The target is a bacterial protein containing a tyrosine-specific protein phosphatase domain.

Target sequence: MDAASRQAPRTRGEPSVGPSLRHWGVVWERRLTRSGIPKDDLAWQWLRGQGVRSIVTFRMQNDTDYGRFGFERVLRLPISGNPPANPPRRDQAEEFLRFIQDPQNAPVHMHCNSGRDRTGMMAALARYSIDGWPMEKAIEEARSYRHGEDLPPKRMAWLYKWARQHKPGSHRLNR

Starting binder, the first parent: PPPPTFTPDMLYSQKFNLFYDWYMKNVASDDDAASWQSPSDSGDGDGSDPEVVQRFERRFDEQLAQ

Computed backbone of the complex, before any changes:
């Protein structure tokens, strides 16, 4: 079954039964999705209604009661959104890659504030490290969420350094 | 109270959560804590004052090194 024909997310701005989520995207159909931080309870409730069990947040703030929406797991992997737009630490990246692949956590939804920068960097990391995409392809996907603009220089440099140190798909746990 | 200690088997997220809760309760000034909790609607940033975030990160790095 074509993943794009099942549970396709609502296009931003289109009328639908669900709320719009900023910079919504599907990384792995029914297993991993991404967006900016949901802006109201309806958006959070919609995510839970879609079956999302786990949240990954890259925001520094601890201001959301994820439990009241029924999410079973929350992984906080804070990455500052402010200049100089630092990359993740290696152990943050390793923990992230293990968490999103654990079937007990799926479906996972990940977010930062806007859903474009920190989330884009971590999505590119997943594409390279798990899906086996060339890093250039993963970064092109990140650009598509940013109106064609590159991720900040330190985050770009970190991703290419990661690609020099690991083969594509090197962190895929199960086949 | 003293800062939390970490064990080698702790995940990054566990260390962060433990330290964050301690720091916000015991170290952050009221102004810093208020600044940290307010999400921003603007841009890609968190809305937190960069100096507030940098103070936290420096202290956390020090604790991780122990």
């Amino acid at each position: 079954m074509d993943a794009a024909s099942r549970q396709a997310p609502r296009t931003r701005g289109e009328p639908s039964v669900g709320p719009s989520l900023r910079h919504w995207g599907v990384v792995w159909e029914r297993r991993l999705t991404r967006s900016g931080i949901p802006k109201d309870d309806l958006a959070w409730q919609w995510l839970r209604g879609q079956g999302v069990r786990s949240i990954v947040t890259f925001r520094m703030q601890n201001d959301t009661d994820y439990g009241r929406f029924g999410f079973e797991r929350v992984l906080r992997l804070p990455i500052s959104g402010n200049p100089p737009a630092n990359p993740p630490r290696r152990d943050q990246a390793e923990e992230f890659l293990r968490f999103i692949q654990d079937p007990q956590n799926a479906p996972v939804h990940m977010h930062c504030n806007s859903g474009r920068d920190r989330t884009g960097m971590m999505a590119a990391l997943a594409r390279y490290s798990i899906d086996g995409w060339p890093m250039e392809k993963a970064i092109e996907e990140a650009r598509s969420y940013r109106h064609g603009e590159d991720l900040p220089p330190k985050r770009m440099a970190w991703l290419y350094k990661w690609a020099r140190q690991h083969k594509p798909g090197s962190h895929r746990l199960n086949r | 109270p003293p800062p939390p200690t970490f064990t080698p088997d702790m995940l990054y997220s566990q260390k962060f959560n433990l330290f964050y809760d301690w720091y916000m309760k015991n170290v952050a000034s009221d102004d810093d804590a208020a600044s940290w909790q307010s999400p921003s609607d603007s841009g890609d940033g968190d809305g937190s004052d960069p100096e507030v975030v940098q103070r936290f990160e420096r202290r956390f790095d020090e604790q991780l090194a122990q």

All structures and binding effects here are computed predictions, not experimental measurements.

## Design 1: Y20A

Problem: Could Y20A, in the binder's first helix, strengthen binding?

Solution: No, it likely weakens binding. Y20 rests against target N62, and with alanine the complex cannot be placed reliably. The large side chain probably helps seat the helix. Tyrosine stays.

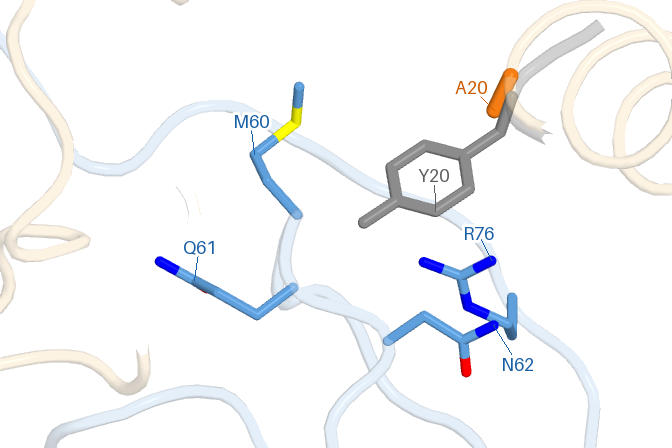
Y20A near target M60, Q61, N62 and R76, with the old side chain gray, the new one orange and target residues blue. Throughout, dashed lines are the polar contacts of just the one model drawn; some don't hold up in repeat predictions, and the text doesn't count them.

## Design 2: F16E

Problem: Is complex formation favoured or disfavoured by F16E, in the same helix?

Solution: Strongly disfavoured, the prediction says. F16 lies against target R76 and P78, while the glutamate variant finds no dependable pose. A charge may be costly here, even near an arginine. The edit is dropped.

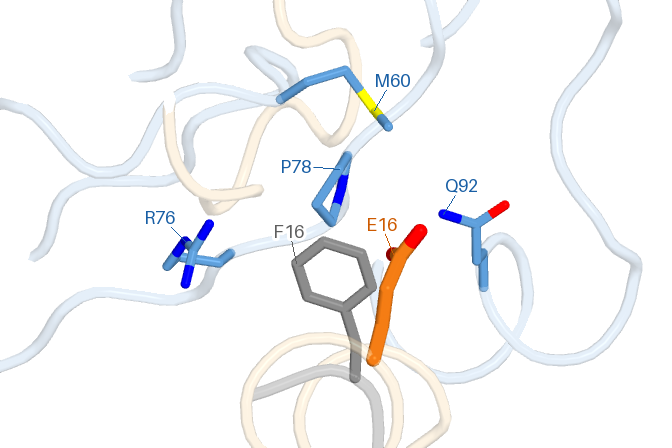
F16E laid onto the parent's pose, near target R76 and P78.

## Design 3: Y12H

Problem: Is this binder improved by Y12H, early in the first helix?

Solution: It appears not; predicted binding hardly changes. Histidine loses tyrosine's contact with target R89 but still packs against target D91 and Q92 and keeps the backbone hydrogen bond to target E95. A smaller ring seems adequate. The parent stands.

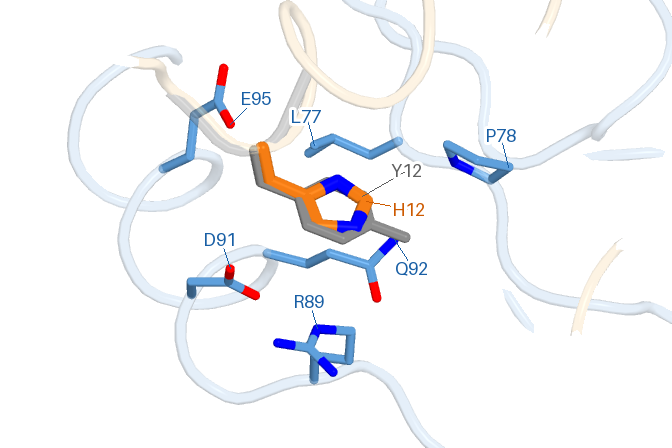
Y12H among target R89, D91, Q92 and E95.

## Design 4: G45S

Problem: What does G45S, in the binder's long loop, do to affinity?

Solution: It leaves predicted affinity about level. Either residue hydrogen-bonds to target N113 through its backbone, which needs no particular side chain. Glycine is retained.

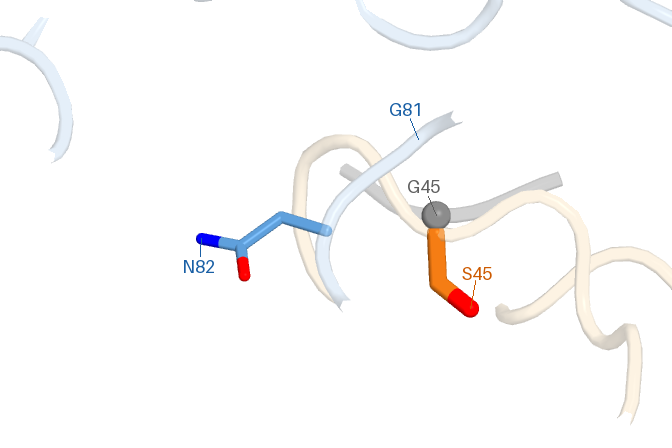
G45S beside target G81 and N82.

## Design 5: W36F

Problem: Is W36F, in the second helix, better, worse or the same as the parent?

Solution: Better, by prediction. Tryptophan touches target M60 and Q61 and hydrogen-bonds to the M60 backbone. Phenylalanine keeps only the M60 packing, which binder F56 now joins. A compact, nonpolar ring may fit this methionine better. This design becomes the parent.

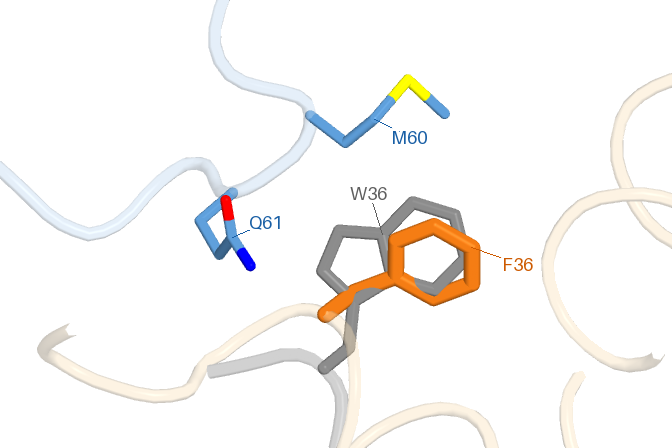
W36F beside target M60 and Q61.

## Design 6: D41G

Problem: Could D41G, in the long loop, boost binding?

Solution: No, binding likely stays level. Aspartate forms a salt bridge with target R59 and a hydrogen bond with target N113, whereas glycine reaches only N113, through its backbone. New hydrogen bonds from neighbouring loop residues may compensate. The edit is left behind.

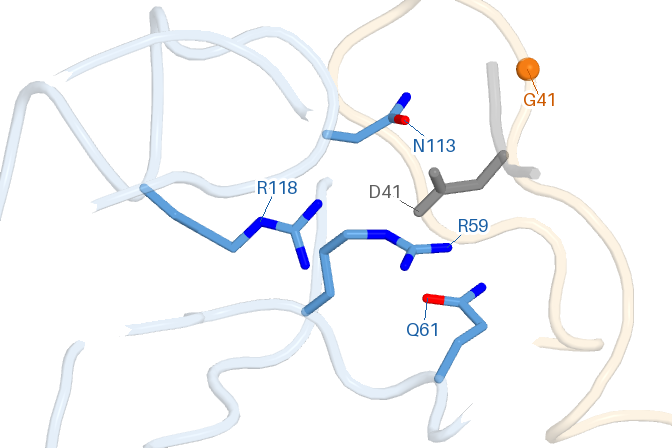
D41G near target R59, Q61, N113 and R118.

## Design 7: F16S

Problem: Does F16S, in the first helix, favour or disfavour the complex?

Solution: It favours the modelled complex. Serine only grazes target P78, where phenylalanine packed, but binder Y12 gains contact with target L77 and a hydrogen bond to target R89. A small, neutral residue may let the helix settle, suggesting that glutamate's trouble was its charge rather than the missing ring. F16S joins W36F in the parent.

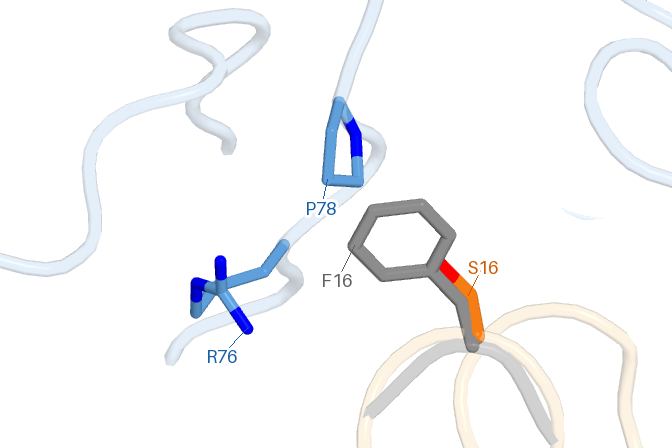
F16S near target R76 and P78.

## Design 8: S40L

Problem: Does S40L, in the long loop, improve this binder?

Solution: It appears not; the prediction is much the same. Serine brushes target N113, while leucine packs against target I37 instead, with no evident benefit. Serine stays.

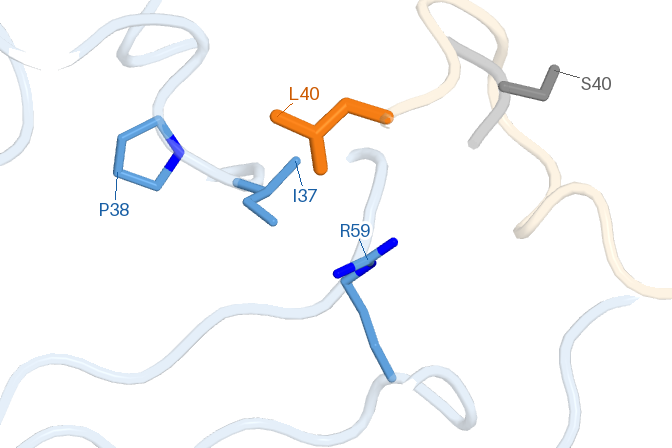
S40L near target I37, P38 and R59, with the old binder laid onto the new pose.

## Design 9: S48I

Problem: What happens to affinity with S48I, late in the long loop?

Solution: Predicted affinity rises. Serine makes only glancing contact with target Q61 and P83, but isoleucine packs against Q61. Binder D46 also gains packing with target M60 and a hydrogen bond to the target G81 backbone, so the branched side chain may steady the loop. S48I is carried forward.

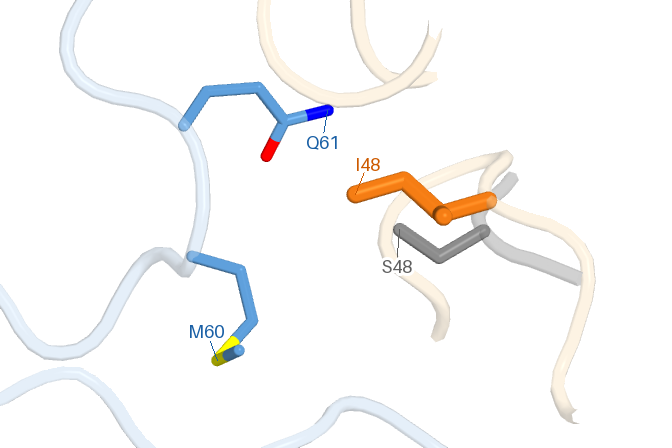
S48I beside target M60 and Q61.

## Design 10: F56Y

Problem: Is F56Y, in the third helix, better, worse or the same as the parent?

Solution: About the same, as modelled. Both rings lie against target M60, and the added hydroxyl finds no target partner. The parent is unchanged.

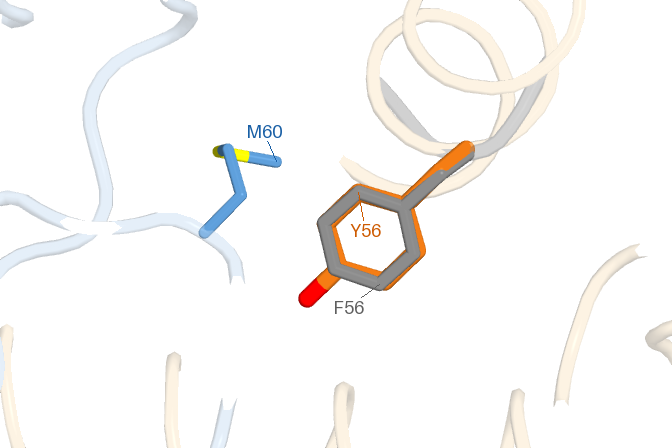
F56Y beside target M60.

## Design 11: Y12Q

Problem: Could Y12Q, in the first helix, tighten binding?

Solution: No, it likely weakens binding greatly. Tyrosine spans target L77, R89, D91 and Q92 and hydrogen-bonds to target R89 and E95. Glutamine keeps only the D91 contact. Since histidine was tolerated in an earlier parent, a flat ring seems to be what matters. Tyrosine stays.

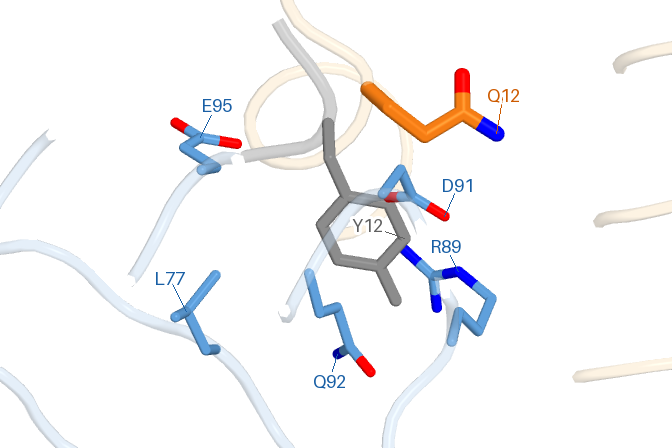
Y12Q among target L77, R89, D91, Q92 and E95.

## Design 12: D61V

Problem: Is complex formation helped or hindered by D61V, in the third helix?

Solution: Neither, according to the prediction. Valine gives up aspartate's salt bridge with target R89 and scarcely reaches that residue, so the charge pair appears dispensable. The edit is not kept.

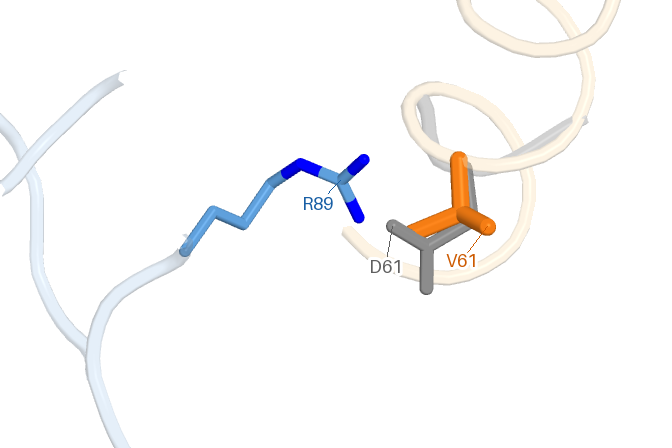
D61V near target R89.

## Design 13: L11F

Problem: Is the binder improved by L11F, just before the first helix?

Solution: Apparently not; computed binding holds steady. Leucine and phenylalanine both lean on target E95, and the extra bulk finds nothing more to grip. Leucine remains.

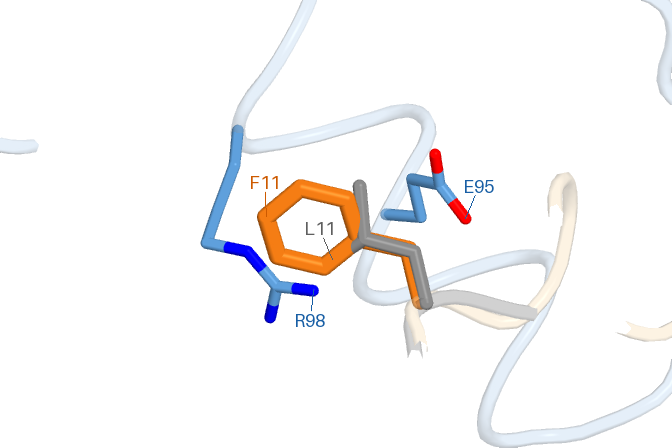
L11F near target E95 and R98.

## Design 14: F36H

Problem: What does F36H, in the second helix, do to affinity?

Solution: It sharply reduces predicted affinity. Phenylalanine packs against target M60, but histidine holds no lasting contact, and binder N17, Y20 and S38 lose hydrogen bonds to the target. Histidine is probably too polar for a spot that accepts tryptophan and prefers phenylalanine. The edit is discarded.

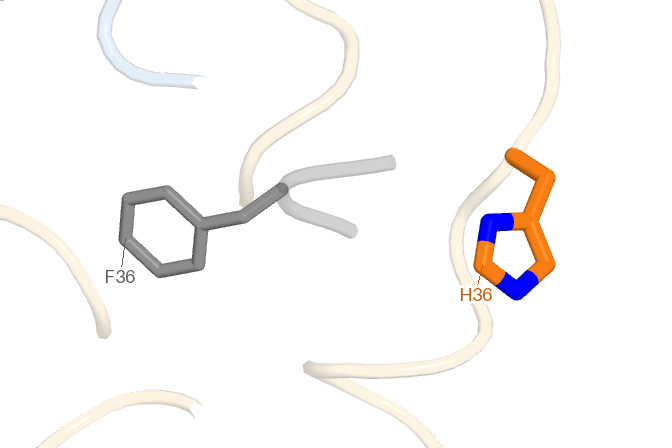
F36H, with the old binder laid onto the new pose.

## Design 15: E57K

Problem: Is E57K, in the third helix, better, worse or the same as the parent?

Solution: Much the same, by prediction. Glutamate's hydrogen bond to target N86 gives way to lysine packing against it. That neutral partner seems indifferent to the charge reversal. The parent stands.

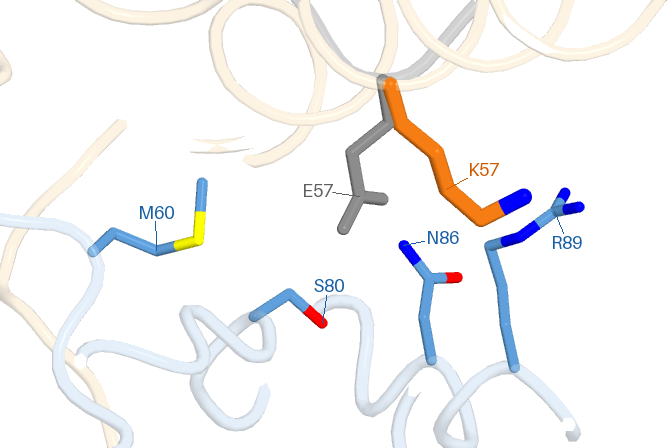
E57K near target M60, S80, N86 and R89.

## Design 16: F60L

Problem: Could F60L, in the third helix, strengthen binding?

Solution: No, binding likely stays level. Leucine rests on target R89 as phenylalanine does, so this contact seems not to need a ring. Phenylalanine is retained.

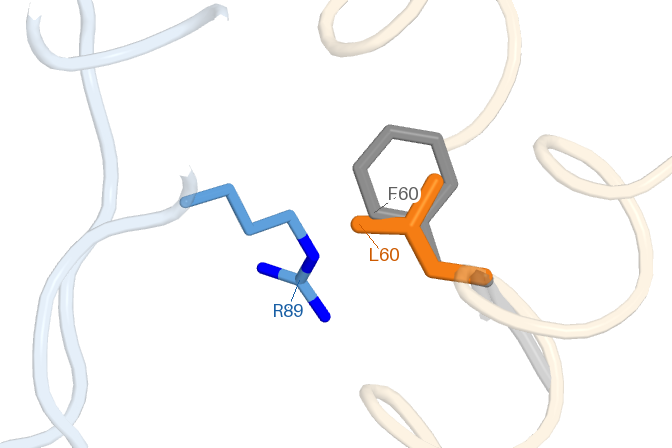
F60L beside target R89.

## Design 17: D21S

Problem: Is the complex favoured or disfavoured by D21S, in the first helix?

Solution: Neither, as modelled. Aspartate only skims target N62 and serine has no persistent contact, so there is probably little to lose. The edit is not adopted.

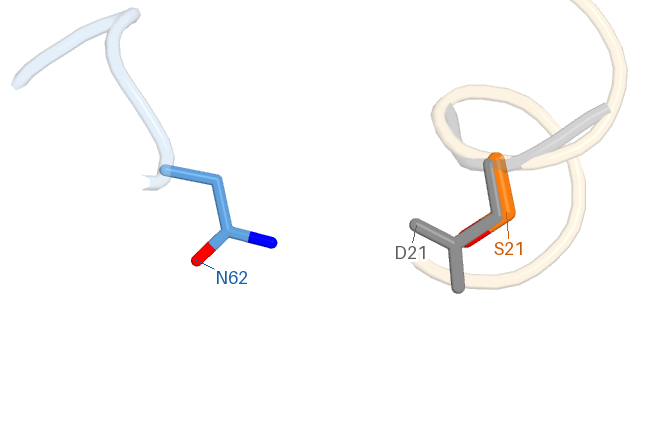
D21S near target N62.

## Design 18: E57F

Problem: Is this binder improved by E57F, in the third helix?

Solution: It appears not; predicted binding barely moves. Phenylalanine trades the hydrogen bond to target N86 for packing against target M60 and S80, while binder Y12 and F60 lose interactions with target R89. Gains and losses may cancel. Glutamate stays.

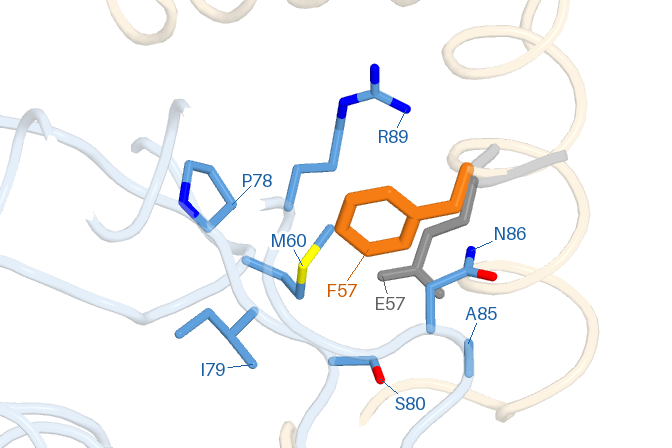
E57F near target M60, S80, N86 and R89.

## What the predictions favour

The best design carries W36F, F16S and S48I. It is predicted to bind far better than the starting binder, with a confidently modelled interface.

Final sequence: PPPPTFTPDMLYSQKSNLFYDWYMKNVASDDDAASFQSPSDSGDGDGIDPEVVQRFERRFDEQLAQ

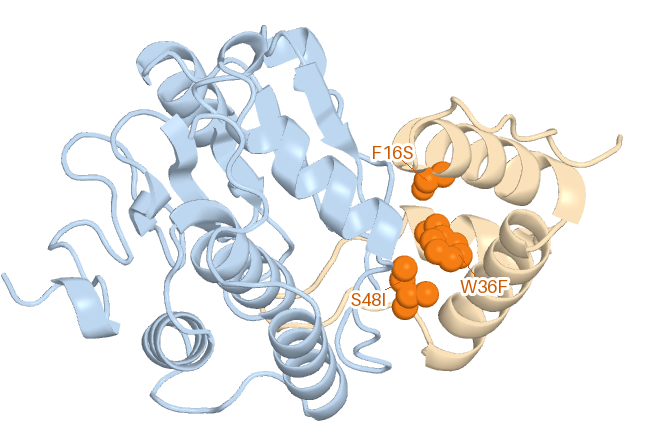
The final complex, with the target pale blue, the binder pale orange and the changed side chains as orange spheres.

The predictions favour a ring at binder position 12, where tyrosine spans target L77, R89, D91 and Q92, and a nonpolar ring at 36, best phenylalanine, against target M60. They also favour keeping Y20 against target N62, with a small, neutral residue at 16 and a branched, hydrophobic one at 48 beside target Q61.

In the modelled loop, binder D44 pairs with target R116 and R146, and binder D46 with target R118. These acids suit that basic patch, though neither was edited. Binder positions 11, 21, 40, 41, 45, 56, 57, 60 and 61 tolerate the edits tried without predicted gain. The edits to avoid, on these predictions, are glutamine at 12, glutamate at 16, alanine at 20 and histidine at 36.